Designing a minibinder against an HTH-type transcriptional regulator

The target is an HTH-type transcriptional regulator from Aciduliprofundum.

Target sequence: MKFEKDGFTKIRESMATIFTKAGLGHMDANVLSELLIWDRYMDVEEIGRSLNYSISGVTGSLHRLMRMHLVIRKKMGKKYFYSSESDILSVFIRLVQEIYEHDLPRLQRIVDEERELLKETEKNAVDELYVKLSRAKEYLGALIEILEDYKKGGELNDKNSANCG

Starting binder: SAERLLKLYQDLLEFLERIDDLFSSAIGIILALSGPGDPVGQYYRRPLRKEQKMLRKDIREQERVVAEQEEKVAQ

The predicted pose of the binder on its target:
């Protein structure tokens, strides 16, 4: 079913909330959600009019989203047009992967650096934080694995389920 | 130095809260695409929430340590 643009506002806001919770900035979440809803190529002016953002704001947002591999660009004539790279589930998986690959190691580095500045009596507490960080890595990795399995239709490969015996 | 440790606890708690939000969002997406049921997601969220509770306790204790240190400096 195809919705009018105004009728998509609630759906876009729900998607944007999901993406904001996954670490995307407010503008980037809305731009990405707009591209996902319409599932077609849009130029910067069209996106800006739809979301009431400036051309420079939208351009900056699209550039950030392209660096994250969430948006692709192609040139049609003399203008650039933008689309989401993939569907909402694939986008969400990518966002979680960015947290796993960038935010988690950054936090680990901060803990490493701060440990050297702490008193010897405080270093035992930091060692416990390393354990908690390792568990956080496990939780995040498990989430990625669950989502990828769901995308592939589950890992059971149901047609090959074995009978005991 | 006490303030440094408090900051690390807060950063980790914030990160664990983000992971919990991601599990919640994942459940919502899966429900929208195909219907109910993600017992694996709940399996991971329960121990994650337990870690959050423990860190909140650690933060409260460390806040008392920081406050005591600031009081001593002011004297």

All structures and binding effects described here are computed predictions, and none has been measured.

Q: Is binding to the target preserved when the starting binder takes Arg4Gln and Val40Leu?

A: No, it is predicted to fall. Arg4, on the binder's first helix, forms a salt bridge with the target's Glu114 and lies against Leu117 and Leu118. Neutral glutamine keeps only the Leu118 contact. On the second helix, Leu40 meets the target's Ile146 as valine did, so the lost charge pair is the likelier cause.

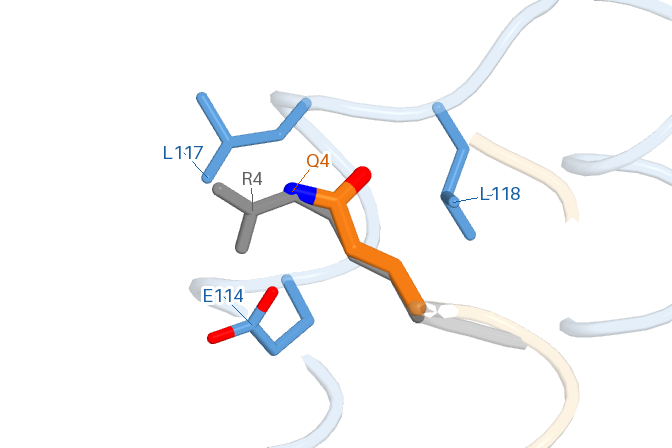
Arg4Gln near the target's Glu114, Leu117 and Leu118, with the old side chain gray, the new one orange and target residues blue. Here and below, any dashes link polar atoms that lie close in one sampled model; the description keeps to bonds found in a majority of the models.

Q: Are Leu12Val and Met54Glu worth making?

A: Probably, yes: a gain in binding is predicted. On the first helix, the smaller Val12 keeps the target's Leu133 and trades Lys132 for Leu129. On the second, Met54 only grazes that lysine, whereas glutamate forms a salt bridge with it. Either substitution could be responsible, and both enter the parent sequence, the design on which later trials build.

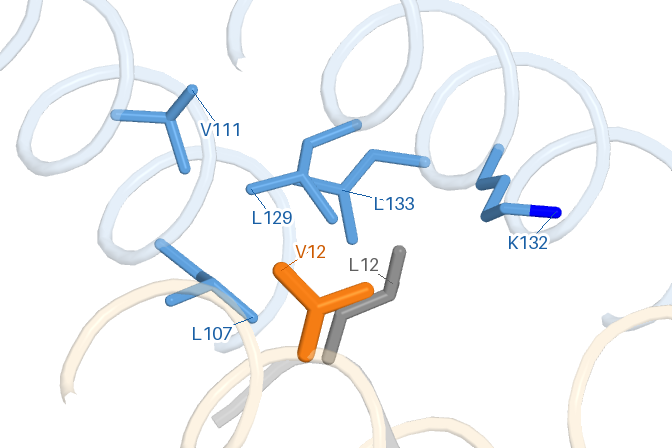
Leu12Val among the target's Leu107, Val111, Leu129, Lys132 and Leu133.

Q: Should the variant with Leu33Pro and Glu54Leu bind worse than the parent sequence?

A: No, it is predicted to bind about the same, and neither substitution is kept. Proline, late in the first helix, gives up leucine's contact with the target's Tyr150, and the binder's Ser34 loses its hydrogen bond there. Leu54 cannot form the Lys132 salt bridge. These contacts seem dispensable, unless a new one between the binder's Leu55 and the target's Leu129 compensates.

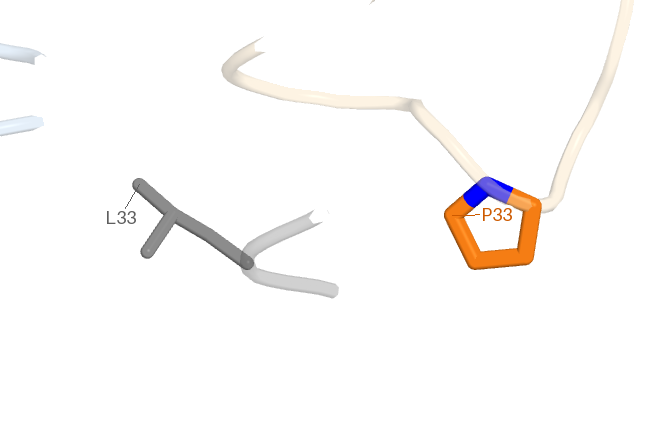
Leu33Pro with the old binder laid onto the new pose and no target residue near enough to draw.

Q: Does binding hold up with Arg4Tyr and Leu48Phe?

A: No, the prediction is weaker binding. Tyrosine loses the salt bridge to the target's Glu114 and only brushes Leu118. Phe48, on the second helix, adds the target's Ala136 to its Tyr139 contact, but the binder's Asp58 ends up near the like-charged Glu128 of the target. Losing Arg4 is again a suspect, though not the only one.

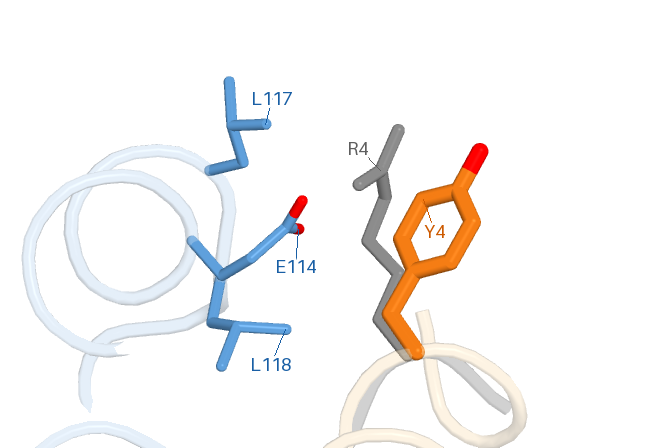
Arg4Tyr beside the target's Glu114, Leu117 and Leu118.

Q: Would Phe23Tyr and Ile29Leu, both on the first helix, be worth having?

A: Very likely: a large gain is predicted, and both join the parent sequence. Tyr23 keeps phenylalanine's packing against the target's Tyr139 and Leu143 and adds a hydrogen bond to the Tyr139 backbone. Leu29, branched farther from the main chain than isoleucine, reaches the target's Ile88 and Leu89 as well as Phe92. The second helix gains contacts too, with binder residue 54 now at the target's Tyr139. How the credit divides is unknown.

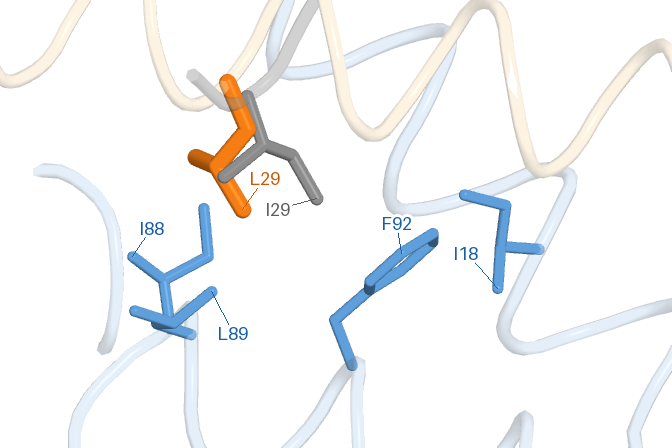
Ile29Leu among the target's Ile18, Ile88, Leu89 and Phe92.

Q: Should Leu33Tyr with Glu54Lys weaken binding relative to the parent sequence?

A: No, little change is expected, and the pair is left behind. Leu33 now hardly reaches the target's Tyr150, while tyrosine lies against it, Ile88 and Leu89. Lys54 keeps glutamate's contacts with the target's Tyr139. The extra packing may be offset by polar contacts lost between the binder's Arg18 and Asp21 and the target's Lys21.

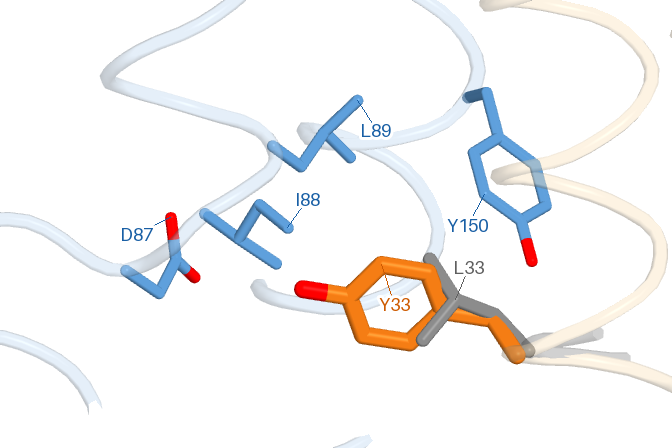
Leu33Tyr near the target's Asp87, Ile88, Leu89 and Tyr150.

Q: Is binding preserved in the Leu33Glu variant?

A: Preserved and improved, by prediction, so Glu33 enters the parent sequence. Where leucine made only glancing contact with the target's Tyr150, glutamate rests against it and forms a hydrogen bond. The changes elsewhere match those in the previous trial, which suggests that a well-placed acceptor for the tyrosine hydroxyl matters more here than bulk.

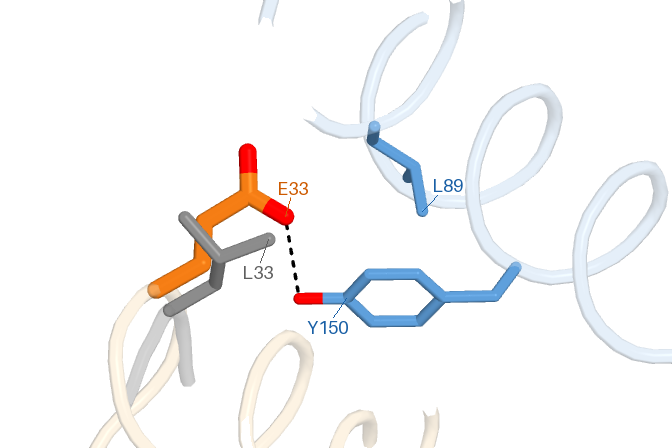
Leu33Glu beside the target's Leu89 and Tyr150.

Q: Is there a case for Asp11Ile and Ala26Leu on the first helix?

A: Probably not; binding is predicted to fall. Ile11, like aspartate, only skims the target's Leu107. Ala26 sits against the target's Phe92 and Leu147, and leucine adds Leu143. However, the binder's Leu29, Ile30 and Val40 each lose a contact, as though the larger side chain props the surfaces apart.

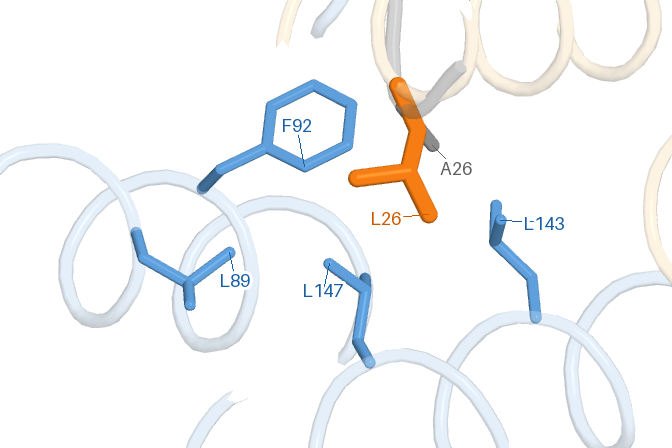
Ala26Leu among the target's Leu89, Phe92, Leu143 and Leu147.

Q: Should the variant with Ser25Val and Asp58Tyr bind worse than the parent sequence?

A: Yes, it is predicted to bind worse. Val25, on the first helix, touches the target's Ile18 and Phe92 as serine did. Asp58, on the second, has a salt bridge to the target's Arg135 and a hydrogen bond to Tyr139. Tyrosine still contacts both but offers only a hydrogen bond to Arg135. The missing charge is a plausible cause, though valine may contribute.

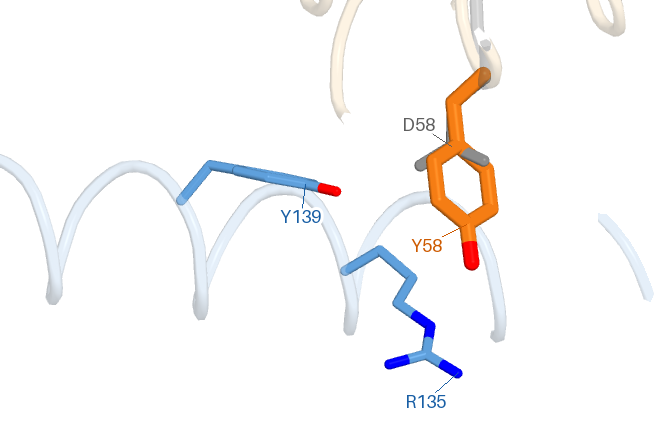
Asp58Tyr beside the target's Arg135 and Tyr139.

Q: Does binding survive Gly41Ser and Glu51Trp on the second helix?

A: Yes, it is essentially preserved in the prediction, and the parent sequence stands. Gly41 is marginally in touch with the target's Tyr150, and serine makes no lasting contact. Trp51 spreads beyond glutamate's partner, the target's Ala142, onto Glu138 and Tyr139. The binder's Glu54 and Leu55 each lose a contact with that tyrosine, so the big ring may simply trade one contact for another.

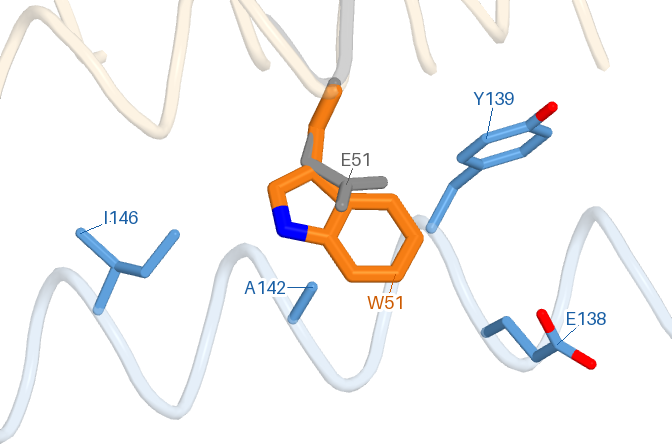
Glu51Trp near the target's Glu138, Tyr139, Ala142 and Ile146.

Q: Is Glu54Lys worthwhile by itself?

A: Not for binding; no change is expected, and it is not adopted. Both residues lie against the target's Tyr139 and share a backbone hydrogen bond with it. Neither interaction needs a particular charge, which probably explains why the reversal is tolerated.

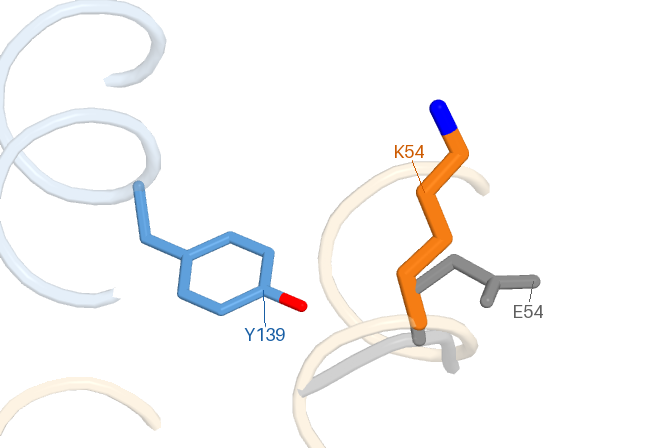
Glu54Lys beside the target's Tyr139.

Q: Should Ala26Gly with Glu54Lys bind worse than the parent sequence?

A: Yes, far worse according to the prediction. Without alanine's methyl group, residue 26 scarcely meets the target's Phe92 and Leu147. Lys54 leaves the target's Tyr139, and the binder's Glu33 loses its bond to Tyr150. Since Glu54Lys alone is neutral, glycine is the likely cause: it leaves a gap and also tends to destabilize helices.

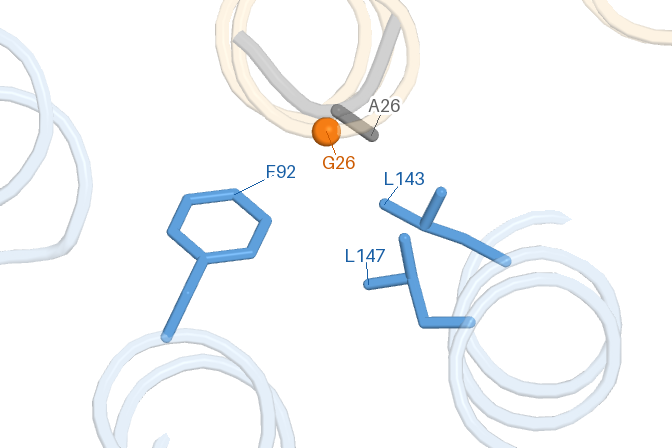
Ala26Gly near the target's Phe92, Leu143 and Leu147.

Q: Is binding preserved with Phe15His on the first helix?

A: Yes, it is predicted to stay about level, and the parent sequence keeps Phe15. That ring sits among the target's Ile99, Asp103, Leu104, Leu107, Ala136 and Leu140. The smaller, more polar histidine retains only Leu104 and Leu107. A few contacts come and go elsewhere, but they do not explain why this costs so little.

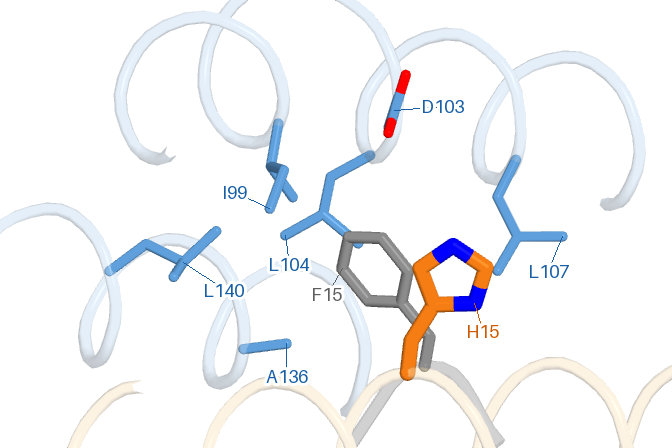
Phe15His among the target's Ile99, Asp103, Leu104, Leu107, Ala136 and Leu140.

Q: Would Arg4Asp and Leu29Ala pay off?

A: Probably not, as a drop in binding is predicted. Asp4 replaces the salt bridge with a negative charge close to the target's Glu114 and no longer reaches Leu117 or Leu118. Ala29 is too short to meet the target's Ile18, Ile88 and Phe92 as leucine does. Repulsion, lost hydrophobic packing or both could account for the result.

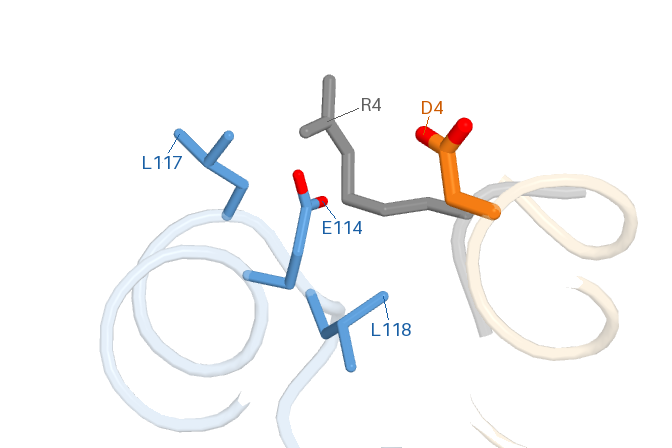
Arg4Asp near the target's Glu114, Leu117 and Leu118.

Q: Should Glu54Tyr with Asp58Glu fall behind the parent sequence?

A: No, it is expected to bind about equally, and neither is retained. Tyr54 stays against the target's Tyr139 without the backbone hydrogen bond. Glu58 loses aspartate's contacts with that tyrosine but keeps the salt bridge to the target's Arg135. Taken with the Asp58Tyr trial, this suggests that negative charge is what counts at position 58.

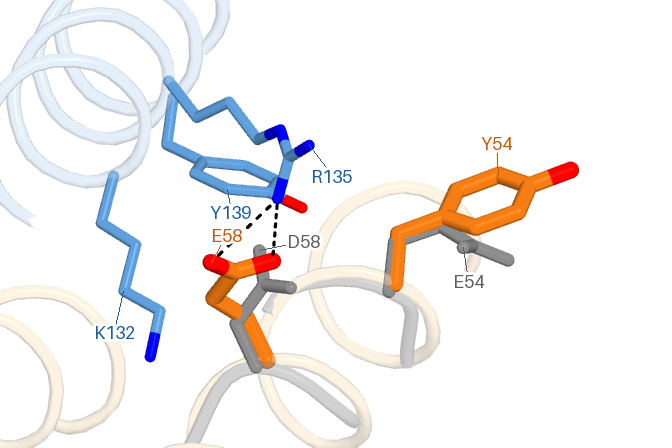
Asp58Glu and Glu54Tyr near the target's Lys132, Arg135 and Tyr139.

Q: Does the Ile19Val variant keep its binding?

A: Yes, predicted binding is essentially unchanged, and Ile19 stays. In the middle of the first helix, isoleucine touches the target's Ala136 and Leu140. Valine, one carbon smaller, keeps only Leu140, which appears to be enough.

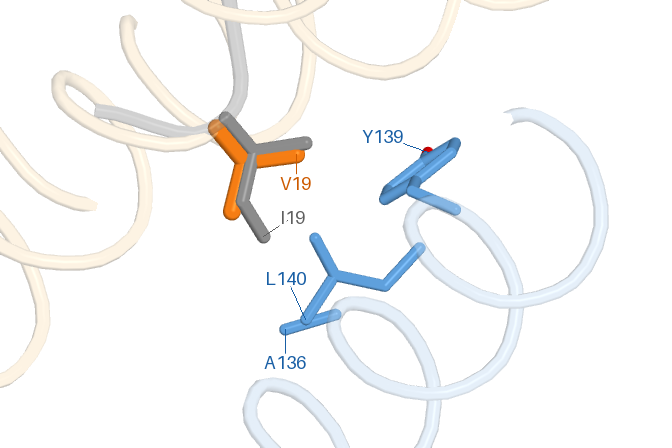
Ile19Val beside the target's Ala136, Tyr139 and Leu140.

Q: Is Ala26Leu worth trying alone?

A: Probably not; the modelled binding weakens. Leucine again adds the target's Leu143 to Phe92 and Leu147, while the binder's Ile30 loses Leu147 and its Glu33 and Val40 lose their packing on Tyr150. This time the substitution is isolated, supporting the idea that the space suits a methyl group and leucine overfills it.

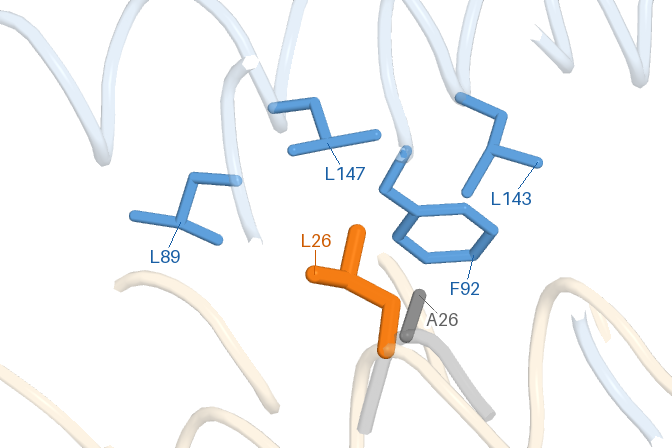
Ala26Leu with the target's Leu89, Phe92, Leu143 and Leu147.

Q: Should Asp11Met with Pro47Phe bind worse than the parent sequence?

A: No, the two designs are predicted to be comparable, so the pair is not carried forward. Met11 reaches the target's Leu107 and Ile110, where aspartate made little contact. Phe47, on the second helix, meets the target's Ile146 as proline did, while the binder's Glu51 loses Ala142. The added hydrophobic surface brings no evident net benefit.

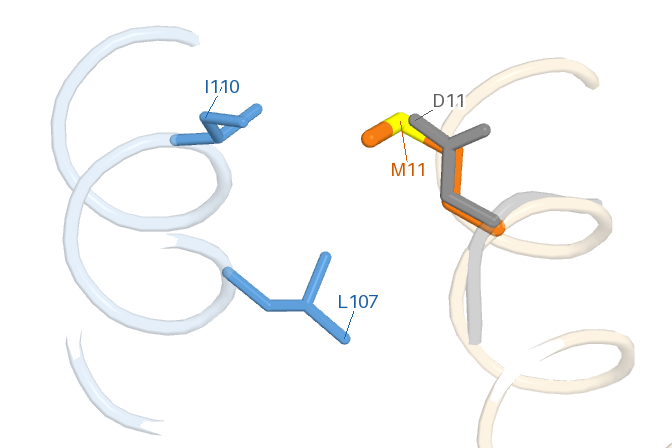
Asp11Met beside the target's Leu107 and Ile110.

Q: Is binding preserved with Ser1Thr and Ile30Val?

A: Yes, it is expected to remain much the same, and neither is adopted. At the binder's tip, serine and threonine alike only graze the target's Leu118 and Glu122. On the first helix, Val30 keeps the target's Tyr150 but loses isoleucine's contact with Leu147, a trim that seems tolerable.

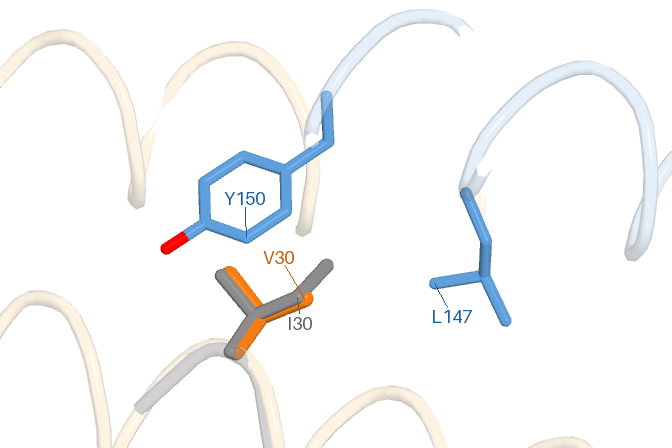
Ile30Val beside the target's Leu147 and Tyr150.

The best design overall carries Leu12Val, Phe23Tyr, Ile29Leu, Leu33Glu and Met54Glu. It is predicted to bind far better than the starting binder, with a confidently modelled interface.

Final binder: SAERLLKLYQDVLEFLERIDDLYSSAIGLILAESGPGDPVGQYYRRPLRKEQKELRKDIREQERVVAEQEEKVAQ

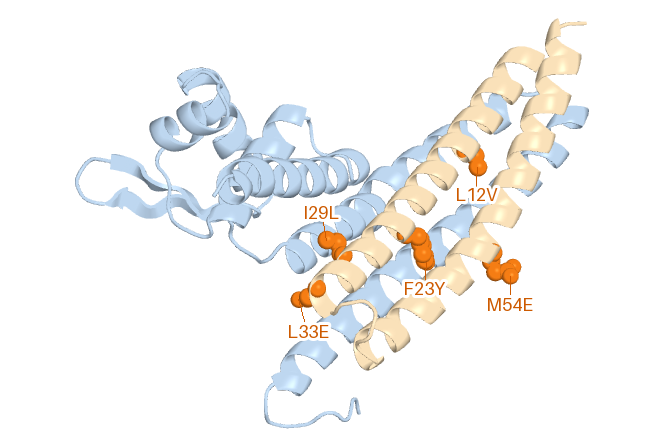
The whole final complex, with the target pale blue, the binder pale orange and side chains that differ from the start as orange spheres.

For this target, the predictions favor a closely fitted, largely hydrophobic first helix. The clearest preference is for alanine at binder position 26, against the target's Phe92 and Leu147. Binder Tyr23, bonded to the target's Tyr139 backbone, and Leu29, against Ile18, Ile88 and Phe92, are favored as a pair. Val12 is favored too, though it arrives only in company with Glu54.

Around that core, the predictions favor glutamate at binder position 33 for the target's Tyr150. Less certainly, since these changes always come paired, they favor arginine at 4 for the target's Glu114 and an acidic residue at 58 for its Arg135. Binder positions 15, 19, 30 and 54 tolerate the alternatives tried, and extra bulk at 11, 47 or 51 shows no predicted gain. The changes to avoid are glycine or leucine at 26 and, probably, shortening Leu29 or removing the charges at 4 and 58.